Changing a minibinder against MraZ

The binder covers a patch of helices, strands and loops on MraZ, a transcriptional regulator from Actinomycetota, where nonpolar side chains lie among charged ones. It meets this surface with two helices.

Target sequence: MCKSGSRHERRRKVFLGEFRHTMDSKGRVVIPSKFRKELQQGCVVTKGLDNCLQILTKTNWLDESEKMASLPSTEKTSRQLRRALFSGAIDSKLDSAGRIQIPENLRKYSEIGINDDVTVTGSGPVIEIWSTKVWKKIQNDADKAFANINEVKG

Starting binder, 68 residues: MTEKEKEIEEIEYYMQVAENRIAYAKIKLEIAKKNGNEVEIDMAKFQLLRYEDFYDELAEKLEELKAQ

Modelled complex:
Amino acid sequence: MCKSGSRHERRRKVFLGEFRHTMDSKGRVVIPSKFRKELQQGCVVTKGLDNCLQILTKTNWLDESEKMASLPSTEKTSRQLRRALFSGAIDSKLDSAGRIQIPENLRKYSEIGINDDVTVTGSGPVIEIWSTKVWKKIQNDADKAFANINEVKG
Amino acid sequence: MTEKEKEIEEIEYYMQVAENRIAYAKIKLEIAKKNGNEVEIDMAKFQLLRYEDFYDELAEKLEELKAQ
Repeated sequence: MCKSGSRHERRRKVFLGEFRHTMDSKGRVVIPSKFRKELQQGCVVTKGLDNCLQILTKTNWLDESEKMASLPSTEKTSRQLRRALFSGAIDSKLDSAGRIQIPENLRKYSEIGINDDVTVTGSGPVIEIWSTKVWKKIQNDADKAFANINEVKG
Repeated sequence: MTEKEKEIEEIEYYMQVAENRIAYAKIKLEIAKKNGNEVEIDMAKFQLLRYEDFYDELAEKLEELKAQ
């Protein structure tokens, strides 16, 4: 069924790409230049699934919060989910060199130490920051899941 | 290659990325259900919703571009 374009006024920014960087000595990560324009008015940095970090525009963060609120969850589970995702969330902005400061609690959650390799990915409405070691493990597990889905369907 | 053709190729690539993320979220959901972890169940459902919306949005953009 075709949509008439009722959502065109609220264009969600879509982030695409995968980039390799490092956590510098001051706990900063360079944001790929492809993503910087959309973050110039500020952003939210928060916890992601599987020990990654997420960076969202303020608009995308509101949209993702609405999606979370739409889940058919118990009141207790909804509070636990919101606490898990938002308890470490911070407002942030790019510095003049296009970097985002990652505070120590989020570095611990994401298992990214100073001078570690990080993978920065655009994956739809969010930018994700991963330890490159963890990212490689997740990609391997995803490849296995993809193969299993094809096997089940066919 | 034209700018339109580049945009089409990028969208098609990321529709595949979204499908892979959906598949991964489905596996995480099954693991979370097996473990009885309510928060992880809801996180997997949230991720599934996110990437299904992403896929649908990309599909709409692709149809619009091909109709130009």

None of these binders has been made or tested, so every structure and outcome is computed. Each mutant is built from the working design, the best so far, and compared with it.

1. D42F, R50K and E60Q alter helix 2. D42 hydrogen-bonds to target S73, R50 engages target Q54, E64 and P125, and E60 has no lasting contact. How does this mutant fare against the working design? Prediction: about equally. F42 reaches target M68, L71 and L85, but K50 forms no salt bridge with E64, and the binder shifts. Gains and losses may cancel, and the starting design stays.

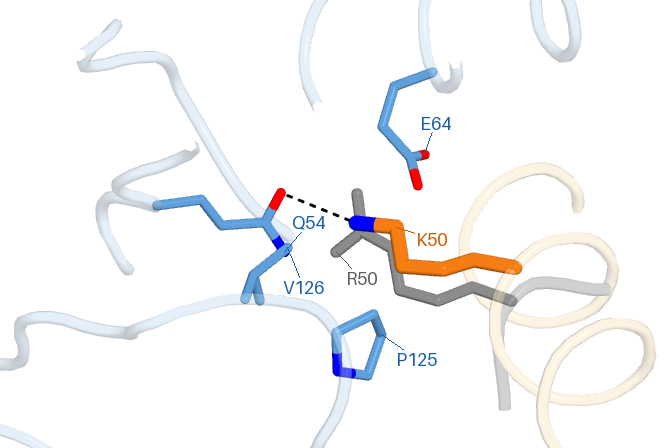
R50K with target Q54, E64, P125 and V126, the old side chain gray, the new one orange and the target's residues blue. The close-ups each come from a single predicted structure, whose polar contacts are dashed; the description keeps to bonds found in a majority of the models.

2. Y24H replaces a helix 1 ring lying on target A142, and E57Q replaces a helix 2 acid paired with target R12. Is this mutant a poorer binder? Prediction: no, an equivalent one. H24 touches target I138 and Q57 touches target V14, perhaps making up for the lost contacts. Neither change is kept.

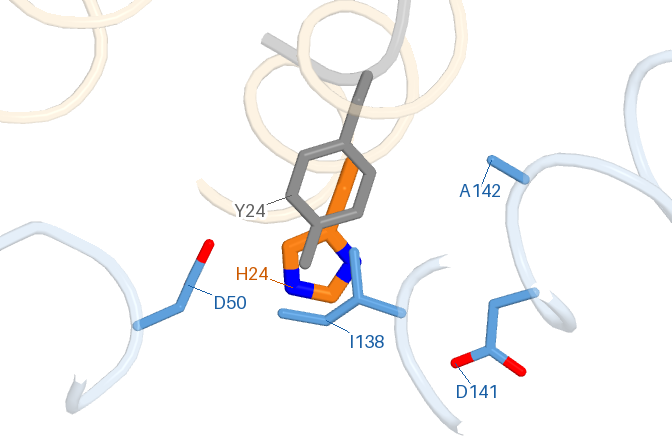
Y24H with target D50, I138, D141 and A142.

3. E57M alone replaces that same partner of target R12. Does it affect binding? Prediction: it seems to, as binding improves. Methionine lies against target R12, V14, G124 and P125. In this pose, covering a largely nonpolar patch is probably worth more than the salt bridge. E57M is carried forward.

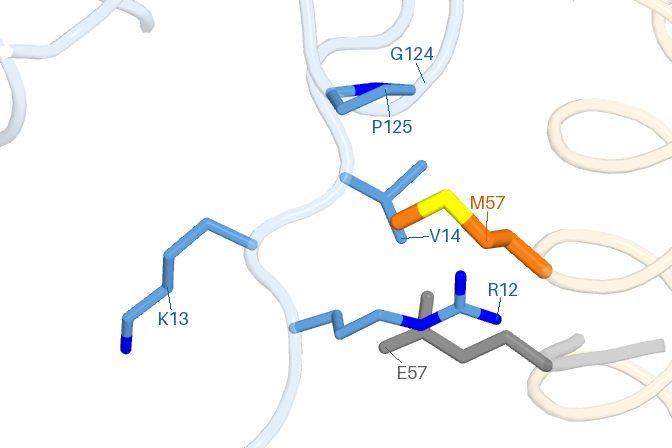
E57M with target R12, V14, G124 and P125.

4. Y14L, D42L and F46V span both helices. Y14 rests on target L16 and G17, D42 now hydrogen-bonds to target T77, and F46 sits among target L49, M68, L71 and L85. How does the trio fare? Prediction: better. L14 and V46 retain much of the old packing, while L42 meets target L71, S73, T77 and L81. Leucine plausibly suits those greasy neighbours better than aspartate, though the credit cannot be divided. All three are kept.

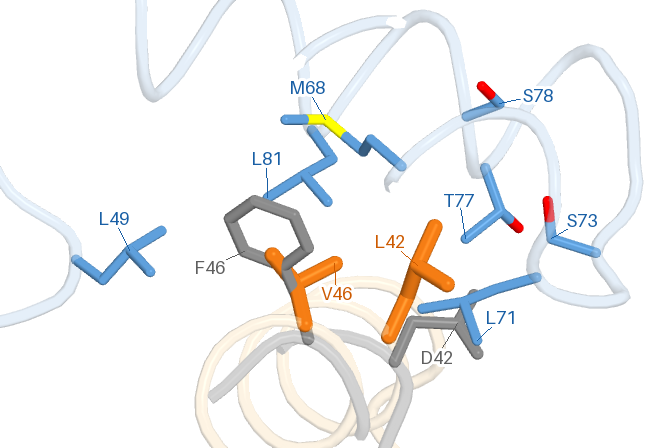
D42L and F46V with target L49, M68, L71, T77 and L81.

5. L14R and R21K alter helix 1. L14 lies on target L16 and G17, while R21 pairs with target D50 and E128 and leans on W130 and W135. Is this mutant a poorer binder? Prediction: yes, far poorer. No reliable pose emerges, so contacts cannot explain the result. A charge beside target L16 could be costly, as could losing arginine's broad hydrogen-bonding tip. Both changes are dropped.

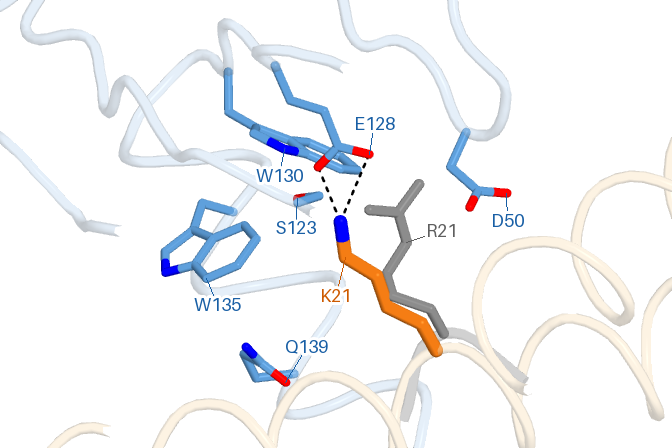
R21K with target D50, E128, W130 and W135.

6. L14H and A23L replace helix 1 residues that touch target L16 and G17, and target F146, respectively. Do they affect binding? Prediction: they don't appear to. Both new side chains keep the same partners, suggesting that this pose has room for them. The working design stands.

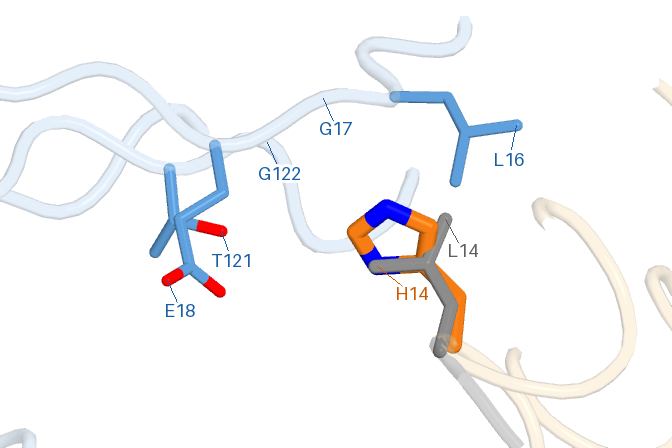
L14H with target L16, G17 and E18.

7. Q47M and L49F alter helix 2. Q47 hydrogen-bonds to target D50 and the backbone of target L49, while the binder's L49 only grazes target K67 and L71. How does the pair fare? Prediction: about equally. M47 rests on target L49 without hydrogen bonds, and F49 meets target K67. Those bonds may matter little, or the added packing may offset them. Neither change is kept.

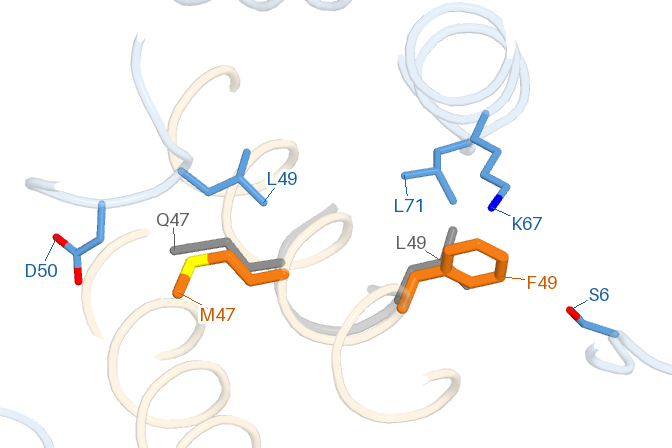
Q47M and L49F with target L49, D50, K67 and L71.

8. N20Y and M57D affect one helix each. N20 hydrogen-bonds to target Q139 and touches A142, while M57 now lies on target V14 and L16. Is this mutant a poorer binder? Prediction: no, a better one. The pose shifts, Y20 meets target F146, and D57 pairs with target R7. The binder's Y24 also gains contact with F146 and a hydrogen bond to target D50. Aromatic packing may drive the gain, but neither change is isolated. Both are carried forward.

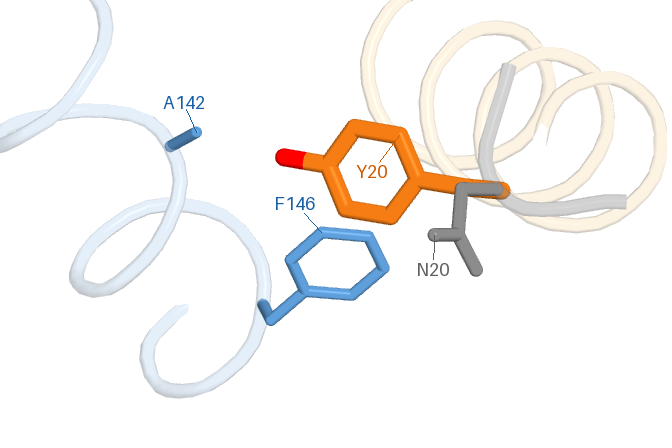
N20Y with target A142 and F146, the old binder laid onto the new pose.

9. L14V and Q47A shorten a side chain on each helix. L14 touches target V14 and L16, and Q47 rests on target L49. Do they affect binding? Prediction: they seem to, as binding improves. The new valine still meets target V14, A47 only brushes target L49, and the binder's R21 gains contact with target S123. Smaller side chains may let the helices settle, though the contacts give no clear explanation. Both changes are kept.

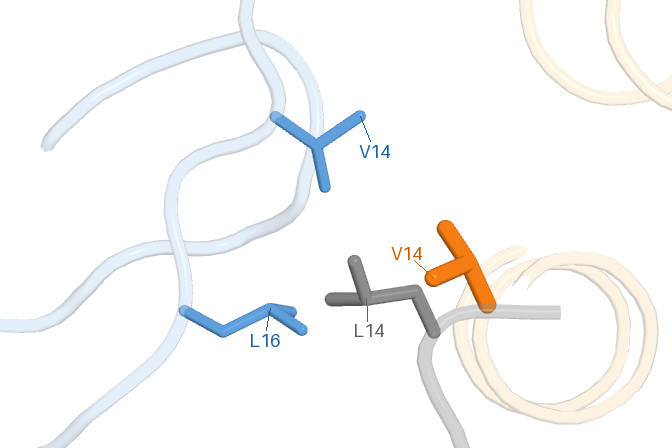
L14V with target V14 and L16.

10. D57N removes a helix 2 charge that now pairs with target R12. How does this mutant fare? Prediction: about equally. N57 hardly reaches R12, which suggests that the salt bridge contributes little. D57 stays.

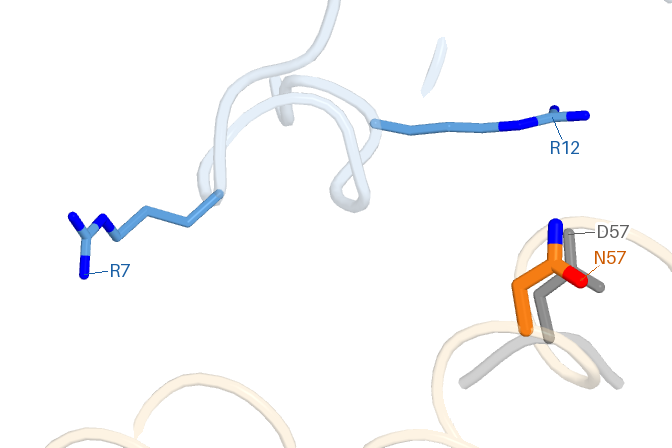
D57N with target R7 and R12.

11. V14H and Q16Y enlarge two helix 1 residues. The binder's V14 touches target V14, while Q16 has no lasting contact. Is this mutant a poorer binder? Prediction: yes, much poorer. H14 lies on target L16 and hydrogen-bonds to the G17 backbone, and Y16 meets target F146. The binder shifts, and its Y24 loses the hydrogen bond to target D50. The new contacts probably do not repay the displacement. Both changes are dropped.

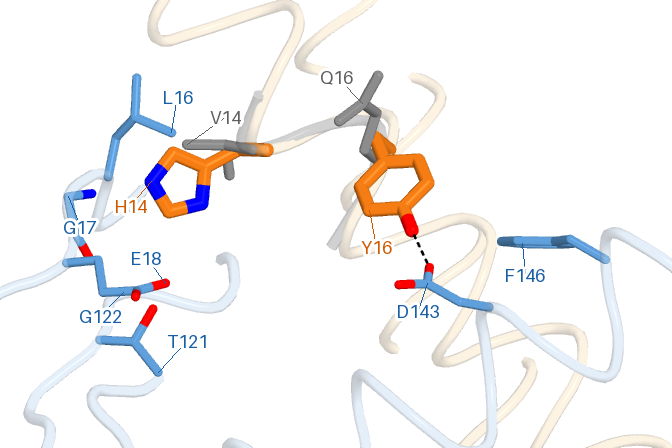
V14H and Q16Y with target L16, G17 and F146, the old binder laid onto the new pose.

12. Q16Y is now paired with D53N. Q16 has no steady partner, while D53, on helix 2, forms a salt bridge with target K67 near the like charge of target D63. Do these changes affect binding? Prediction: they seem to, as binding weakens. Y16 finds no partner, and N53 touches K67 without the charge pairing. That loss is the likelier cause, although tyrosine is not cleared. Neither is kept.

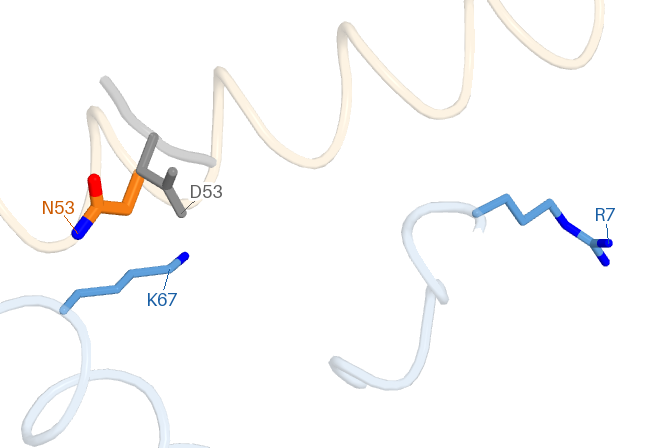
D53N with target R7 and K67.

13. N37S alters a loop residue with no lasting contact, and M43L a helix 2 residue lying on target K47 and L49. How does the pair fare? Prediction: about equally. S37 remains free, and L43 meets target G48 and L49, so either nonpolar side chain seems to serve. The working design stands.

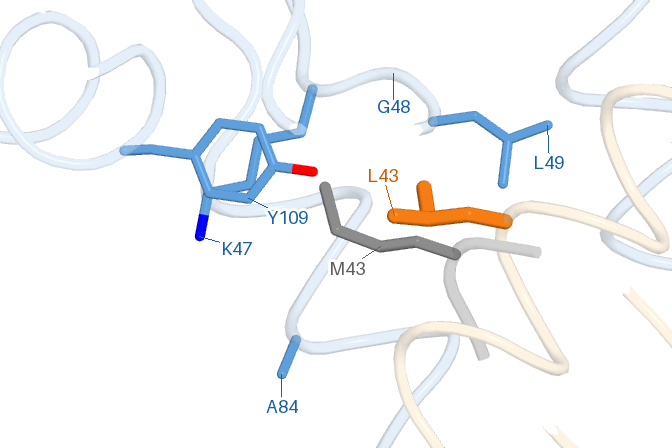
M43L with target K47, G48 and L49.

14. V14H comes with Y51F. The binder's V14 touches target V14, while Y51, on helix 2, hydrogen-bonds to target S123 and rests on P125. Is this mutant a poorer binder? Prediction: yes, a poorer one. H14 again meets target L16 and G17 as the pose shifts. F51 touches S123 but has no hydroxyl to bond with it. Either change could be responsible, and both are dropped.

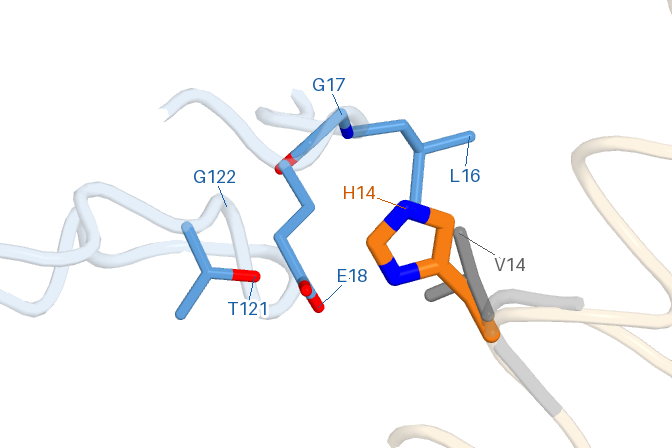
V14H with target L16, G17 and E18, the old binder laid onto the new pose.

15. R21M removes a helix 1 charge paired with target E128, and L42E replaces a helix 2 leucine resting on target Q80. Do they affect binding? Prediction: they seem to, as binding weakens. M21 scarcely reaches E128, while E42 pairs with target R82 and hydrogen-bonds to S78. These gains may not cover the lost salt bridge and the cost of a charge beside target L81. Neither change is kept.

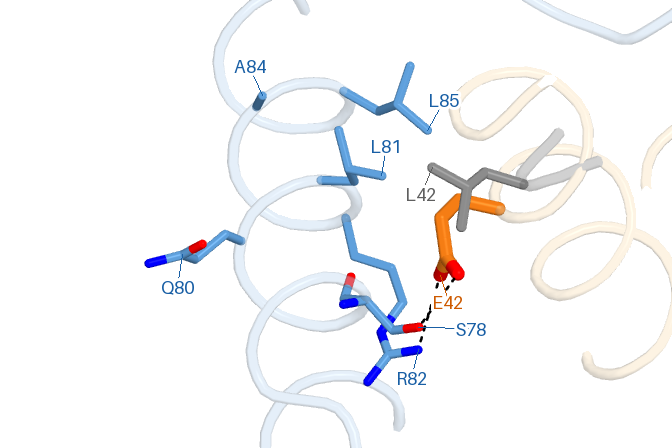
L42E with target S78, Q80, L81 and R82.

16. V14H and A23L replace helix 1 residues touching target V14 and F146, respectively. How does this mutant fare? Prediction: far worse. L23 loses contact, H14 meets target L16 and G17, and the binder shifts, again breaking the bond from its Y24 to target D50. The same two residues are tolerated in mutant 6, so their cost likely depends on the pose that the later changes establish. Both are dropped.

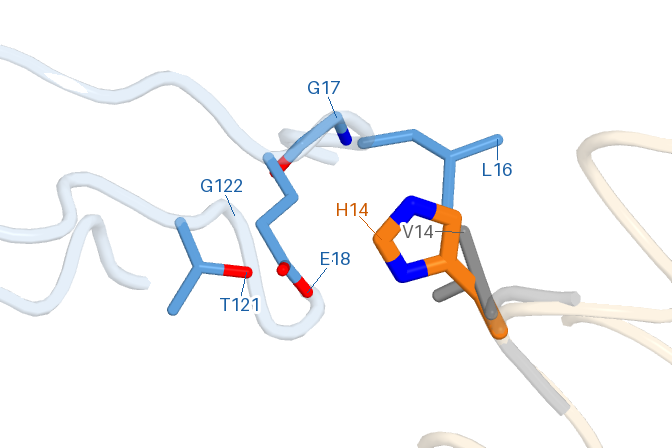
V14H with target L16, G17 and E18, the old binder laid onto the new pose.

The best design overall is mutant 9, which carries Y14V, N20Y, D42L, F46V, Q47A and E57D. It is predicted to bind far better than the starting design, with a confidently modelled interface.

Final binder: MTEKEKEIEEIEYVMQVAEYRIAYAKIKLEIAKKNGNEVEILMAKVALLRYEDFYDDLAEKLEELKAQ

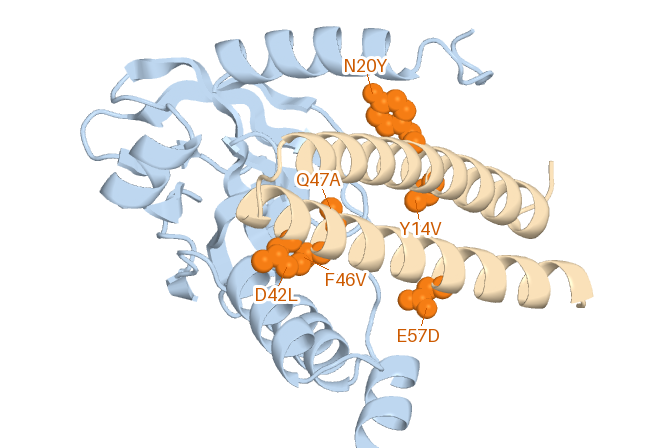
The final complex, with the target pale blue, the binder pale orange and side chains that differ from the start as orange spheres.

What does this target want from a binder? The predictions favor nonpolar cover on both helices. On helix 1, the rings of Y20 and Y24 join A23 and I27 around target F146. On helix 2, L42, M43, V46 and L49 line the region around target L49, M68, L71 and L81, while F54 covers target V14, G124 and P125. The favored design has small side chains at binder positions 14 and 47.

The predictions also favor keeping the binder's polar partners: R21 for target E128, Y24 and K28 for target D50, R50 for target E64, Y51 for target S123, and D53 for target K67. Binder position 57 takes aspartate or asparagine about equally. In the final pose, they argue against histidine at binder position 14. Replacing R21, neutralizing D53, removing the Y51 hydroxyl, or introducing R14, Y16 or E42 also looks unfavorable, though each is seen only alongside another change.